User: The target is a type II toxin-antitoxin system RelE/ParE family toxin.

Target sequence: MPRWVVVVQSGYGESYSLDEVEHIEDTLERARARLYELACTHRPRTGLRQKSRKVYRIGDGYEYFVTVEGKISTHHVLYRLAELAWSTDTEPNPWQ

Starting nanobody, numbered sequentially: QVKLEESGGGLVQAGGSLRLSCAASERTSNIWGMAWFRQAPGAEREFVAVIYWLSGTTYYADSVKGRFTISRDNAKVTVYLQMNNLKREDTAVYFCAVTEKPTDDFGEENFDYWGQGTQVTVSS

Modelled complex:
């Protein structure tokens, strides 16, 4: 099964963060469905009171732009699906 | 309107197994998730398990983890609950529920449609 990660990007300047939300070992179709589900429900900052949330699909469903309206400000969040392309943990020595 | 029809309940000895089914009828576009809840005599209704409709991602109450498995058949618009190693405390009326709204909070108030319930009785 392919391996994926959902990542979240939020904030500005010193408050900017890029974090892993969830690892997925599944088909592309199911991984994209899970990305959408997380874009709709995940909250990158605990304690933030959300008055409204809008989820925008970018392209073919590998990214979502999310706007969250709080009490005094609007927050912008990106959710992305990434496929594990290569890892040192699983690659044999190519010189053998 | 979504109508939910549970089946598969009954009487079973402790340590035994049952499989519940819940078929959704009528128009059921926009299912976010399907879940099982249960209510023992004199108790509040409690969450048992949920499956997200698109991804198949599942969550379970701690009391049933490792013993119960929720699954779905998208074509039949049906959810199942396989209950293994049943205990007396599993005795309850089991309800199927549907939510059409995105949520990761499985309180009963977040579910839009409910079945009539099916009795599961575990004897010692």
């Amino acid at each position: 099964m392919p391996r994926w990660v959902v990542v979240v990007q939020s904030g500005y300047g010193e408050s900017y963060s890029l974090d892993e939300v969830e690892h997925i070992e599944d088909t592309l179709e199911r991984a994209r469905a899970r990305l959408y589900e997380l874009a709709c429900t995940h909250r990158p900052r605990t304690g933030l009171r959300q008055k409204s949330r809008k989820v925008y699909r970018i392209g073919d469903g590998y990214e979502y732009f999310v706007t969250v309206e709080g009490k005094i400000s609007t927050h912008h969040v990106l959710y992305r699906l990434a496929e594990l392309a290569w890892s040192t943990d699983t690659e044999p020595n190519p010189w053998q | 309107q979504v109508k939910l029809e549970e089946s598969g309940g009954g009487l079973v000895q402790a340590g035994g197994s049952l499989r519940l089914s819940c078929a959704a009828s009528e128009r059921t576009s926009n299912i976010w998730g399907m879940a099982w809840f249960r209510q023992a005599p004199g108790a509040e209704r409690e969450f048992v398990a949920v499956i997200y409709w698109l991804s198949g991602t599942t969550y379970y109450a701690d009391s049933v983890k490792g013993r119960f498995t929720i699954s779905r058949d998208n074509a039949k618009v049906t959810v199942y609950l396989q209950m293994n190693n049943l205990k007396r405390e599993d005795t309850a009326v089991y309800f199927c529920a549907v939510t059409e709204k995105p949520t990761d909070d499985f309180g009963e108030e977040n579910f839009d449609y409910w079945g009539q319930g099916t009795q599961v009785t575990v004897s010692s």

All structures and binding outcomes here are predictions, untested by experiment.

Would swapping this template for a mutant with S to I at position 55 and T to Y at position 103 improve our binder?

Model: No, it is a predicted setback. Binder S55 hydrogen bonds to target E37. Isoleucine still rests against target A33 and R34 and gains a backbone hydrogen bond to R30, but gives up the bonds to E37, a plausible cost. Binder Y103 also loses a faint contact with target T41.

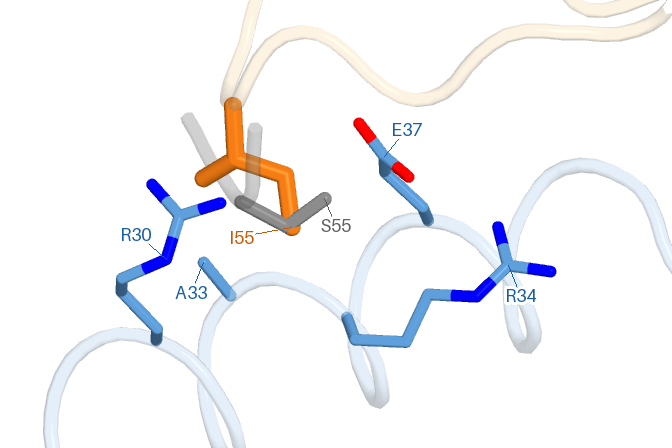
S to I at position 55, with the old side chain gray, the new one orange, and target R30, A33, R34 and E37 blue. Throughout, dashed lines are the polar contacts of just the one model drawn; the discussion ignores those that don't recur across predictions.

User: Do Y to F at position 59 and T to N at position 103 make the binder less effective?

Model: Yes, it is predicted to be less effective. Without its hydroxyl, binder residue 59 only grazes target R34 instead of hydrogen bonding to it. Binder N103 brushes target T41 as threonine does, so the missing bond seems the likelier cause.

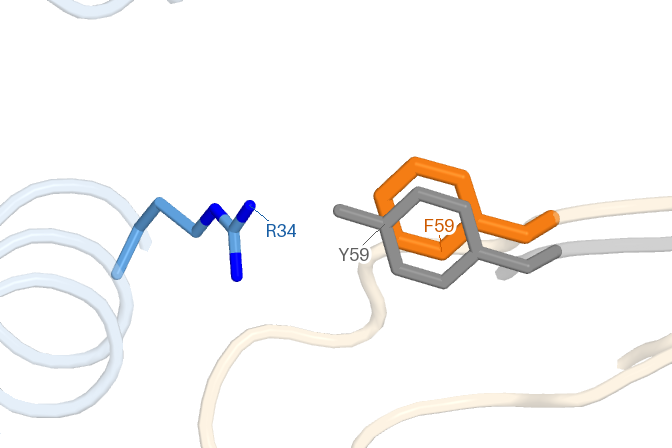
Y to F at position 59, beside target R34.

User: Would Y to E at position 52 with T to S at position 103 bind better or worse than the template?

Model: Far worse, by prediction, with no reliable binding arrangement. Binder Y52 lies against target E37, so glutamate may replace an aromatic contact with charge repulsion.

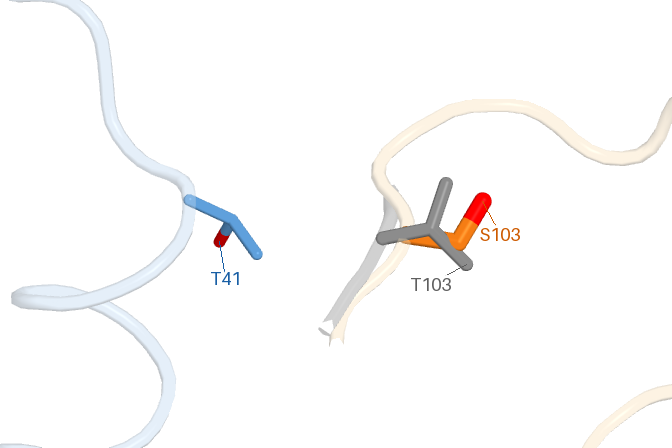
T to S at position 103, overlaid on the template's pose near target T41.

User: Would adopting Y to D at position 52 and T to I at position 57 improve things?

Model: No, a large setback is predicted, and the mutant cannot be placed with confidence. Aspartate could repel target E37, while isoleucine removes a hydroxyl beside target R34.

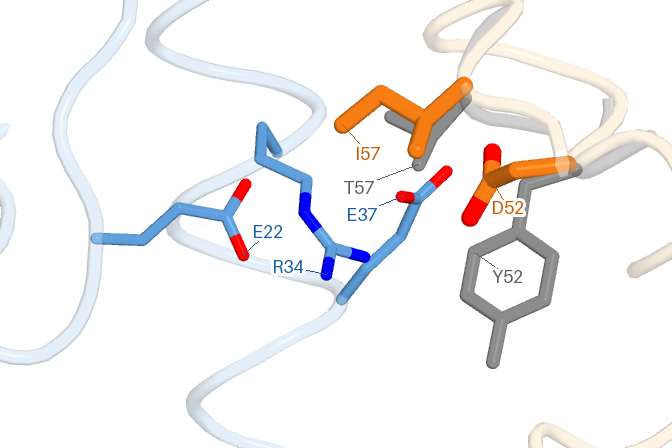
Y to D at position 52 and T to I at position 57, overlaid on the template's pose with target E22, R34 and E37.

User: Do Y to R at position 52 and W to F at position 53 weaken binding?

Model: Yes, predicted binding is much weaker. Arginine might seem suited to target E37, which binder Y52 contacts and W53 skims, yet no dependable pose emerges. The ring's shape may matter more than opposite charge.

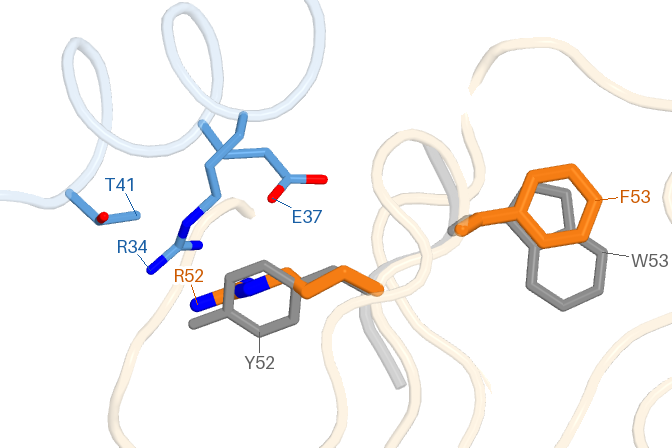
Y to R at position 52 and W to F at position 53, with target R34, E37 and T41.

User: Is Y to V at position 52 with D to S at position 104 better or worse than the template?

Model: Far worse in the predictions, with its placement unresolved. Valine may be too short to cover target E37 as tyrosine does, and serine may disturb the contact of binder D104 with target T41.

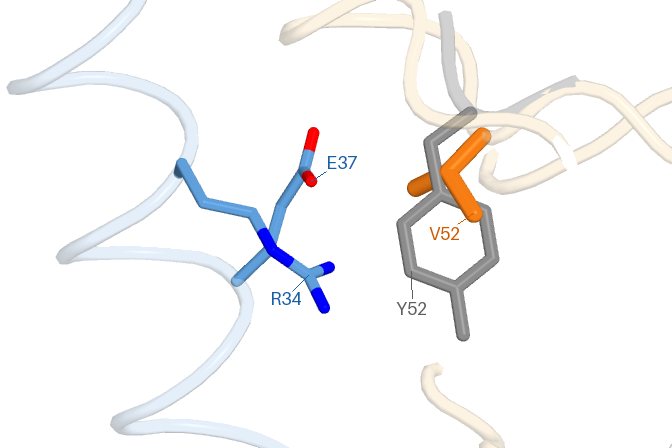
Y to V at position 52, near target R34 and E37.

User: Would switching to S to L at position 55 and P to E at position 102 be an improvement?

Model: No, it is a major predicted setback, without a trustworthy pose. Leucine lacks serine's hydroxyl for bonding to target E37, and glutamate puts a flexible, charged residue where binder P102 meets target C40. Either could be responsible.

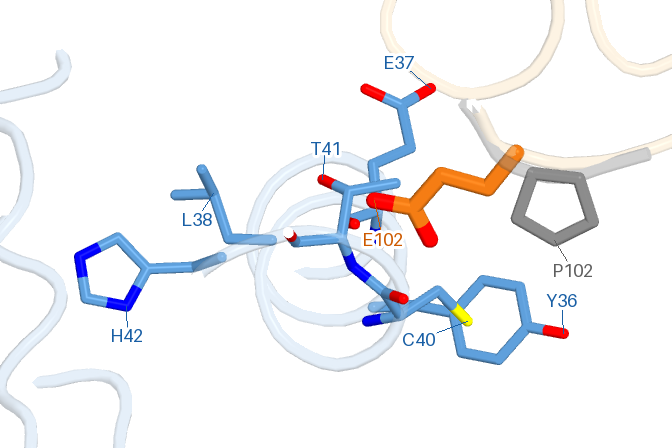
P to E at position 102, overlaid on the template's pose near target C40, T41 and H42.

User: Do S to Y at position 55 and Y to W at position 59 render the binder less effective?

Model: Yes, much less effective, as modelled, and its position is uncertain. Tyrosine may crowd the space serine occupies by target A33, R34 and E37, while tryptophan lacks the hydroxyl that binder Y59 offers target R34.

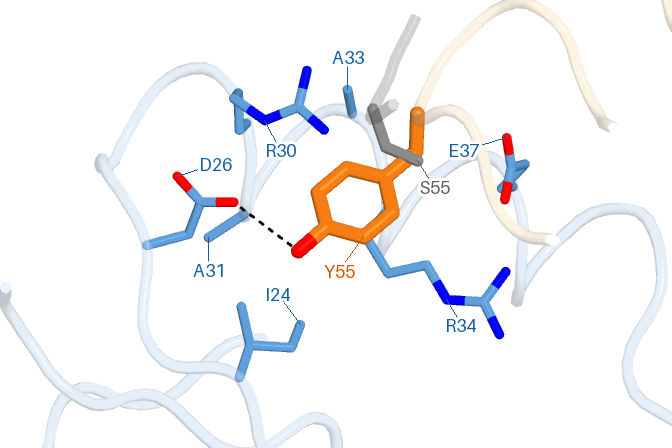
S to Y at position 55, among target residues including R30, A33, R34 and E37.

User: Would T to I at position 28 with T to Y at position 57 bind better or worse?

Model: Better, by prediction, and this mutant becomes the template. Binder Y57 keeps threonine's contact with target R34 and also reaches E22. However, binder Y59 loses its hydrogen bond to target R34, and binder P102 loosens from target C40. Binder residue 28 has no stable target contact before or after, but an indirect contribution remains possible.

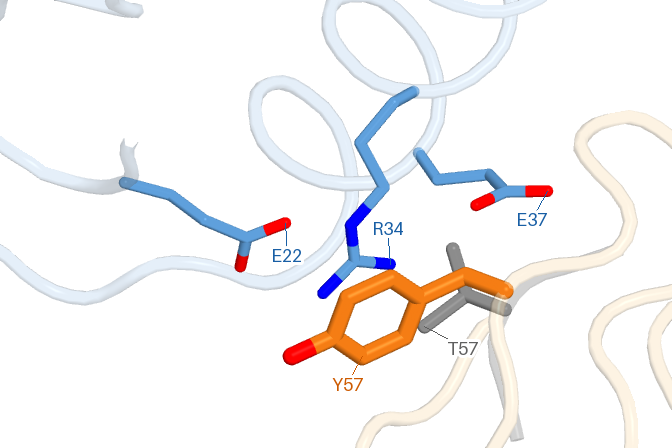
T to Y at position 57, with target E22, R34 and E37.

User: Would replacing the new template with its mutant carrying Y to N at position 57 and T to V at position 103 help?

Model: No, the prediction is a large setback with no clear binding mode. Asparagine may not reproduce the packing of binder Y57 against target E22 and R34. Valine removes a hydroxyl near target T41 and could also contribute.

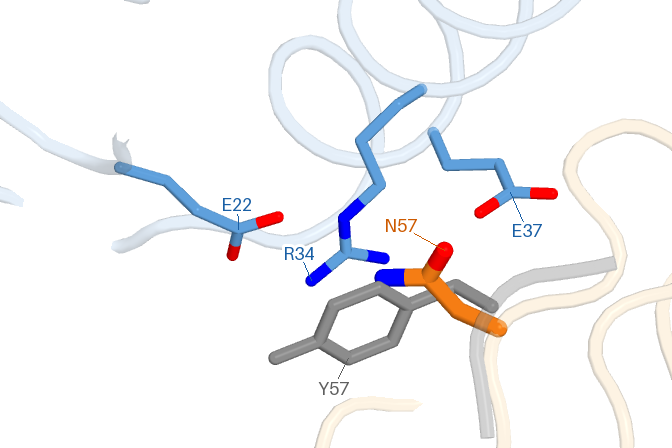
Y to N at position 57, near target E22, R34 and E37.

User: Do S to V at position 55 and Y to A at position 57 impair binding?

Model: Yes, computed binding is far poorer, and the pose is unreliable. Valine's side chain cannot hydrogen bond to target E37, and alanine offers target E22 and R34 little surface, so both may weaken this loop's hold.

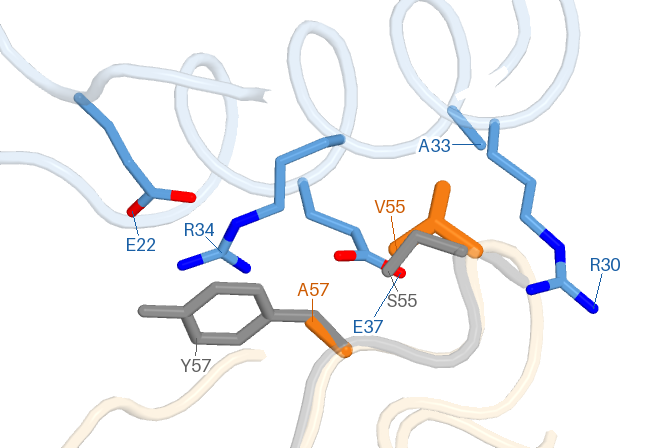
S to V at position 55 and Y to A at position 57, overlaid on the template's pose with target E22, A33, R34 and E37.

User: Does K to R at position 101 with F to Y at position 106 fare better or worse than the template?

Model: Far worse, according to the prediction. Neither binder position steadily touches the target before or after, and binder P102 even regains its packing against target C40. The contacts do not explain this result.

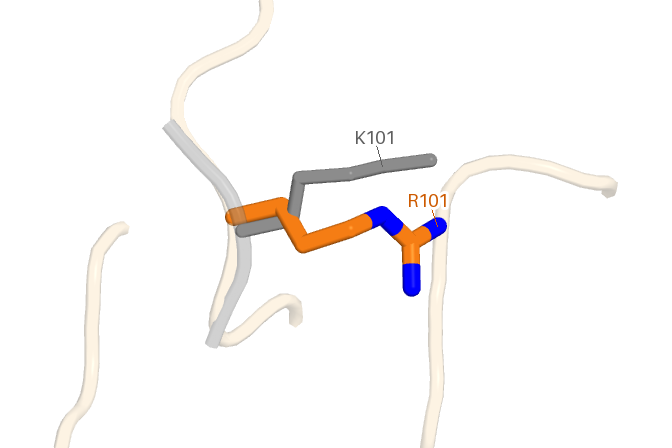
K to R at position 101, with no target residue close enough to show.

User: Would taking Y to E at position 52 and L to M at position 54 improve the binder?

Model: No, a severe setback is expected, with no convincing pose. In this template, binder Y52 lies against target R34 and E37, and binder L54 against target A33. Losing the ring is again a plausible cause, though methionine's effect cannot be separated.

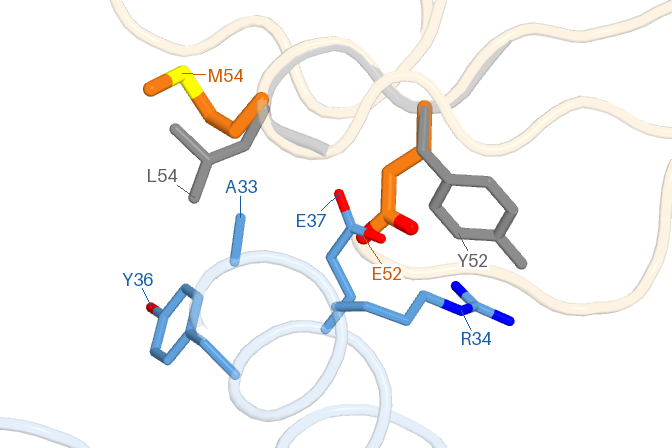
Y to E at position 52 and L to M at position 54, overlaid on the template's pose with target A33, R34, Y36 and E37.

User: Do Y to K at position 52 and S to E at position 55 make binding less effective?

Model: Yes, far less effective in the model, which leaves the placement in doubt. Lysine replaces a ring with a positive charge near target R34, and glutamate puts a negative charge where serine bonds to target E37. Both could cause repulsion.

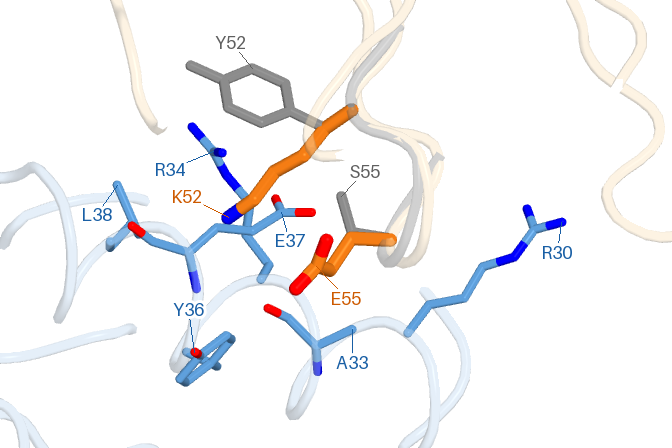
Y to K at position 52 and S to E at position 55, overlaid on the template's pose near target A33, R34 and E37.

User: Would L to R at position 54 with P to Y at position 102 bind better or worse?

Model: Much worse, as predicted, with no settled pose. Arginine may suit nonpolar target A33 less than leucine does. Binder P102 only skims target C40 and T41, but replacing proline could reshape its loop.

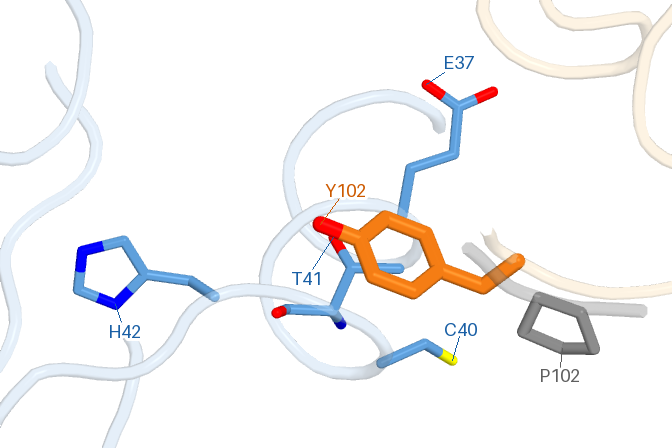
P to Y at position 102, overlaid on the template's pose with target E37, C40, T41 and H42.

User: Would swapping the template for a mutant with G to L at position 33 and Y to T at position 57 improve it?

Model: Yes, it is a predicted improvement, and both substitutions are kept. Restored binder T57 gives up target E22 but stays against R34. Binder Y59 regains its hydrogen bond to target R34, and binder W32 gains packing against target Y36. Binder residue 33 makes no lasting target contact in either form, though leucine may stiffen the loop carrying W32. Neither substitution can be credited alone.

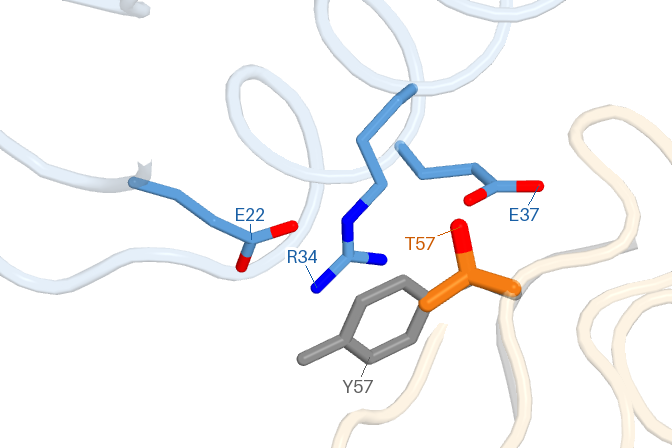
Y to T at position 57, with target E22, R34 and E37.

User: Which design is best overall, and what does this target want from a binder?

Model: The best predicted design is: QVKLEESGGGLVQAGGSLRLSCAASERISNIWLMAWFRQAPGAEREFVAVIYWLSGTTYYADSVKGRFTISRDNAKVTVYLQMNNLKREDTAVYFCAVTEKPTDDFGEENFDYWGQGTQVTVSS

It differs from the start only by T to I at position 28 and G to L at position 33, yet is predicted to bind far better. Neither CDR1 residue steadily contacts the target, so their benefit is probably indirect, perhaps through loop shape.

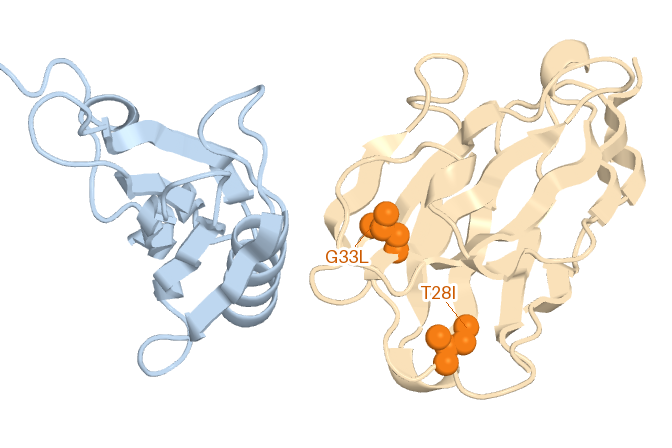
The final complex, with the target pale blue, the binder pale orange, and side chains that differ from the start as orange spheres.

The predictions favor a binder that covers the target's helical face around R34 and E37. Binder W32 spreads a large aromatic surface over target Y36, E37, C40 and T41. In CDR2, Y52 rests on target E37, while small, polar S55 hydrogen bonds to that glutamate and fits against target A33 and R34. Hydrophobic binder L54 meets target Y36 and makes a backbone hydrogen bond to E37.

Target R34 is met by the hydroxyl of binder Y59 and by binder position 57, where both threonine and tyrosine appear in improved mutants. Binder D104 lies against target T41. Binder R72 remains near the like-charged target R30, with untested consequences.

The predictions favor keeping these packing contacts and hydrogen bonds together with binder I28 and L33. They disfavor charged or small residues at binder position 52, anything larger than serine at 55, losing the hydroxyl at 59, and replacing P102. Even conservative CDR3 substitutions away from the target can be costly. Because the substitutions come in pairs, each preference is an inference, best supported for Y52 and S55.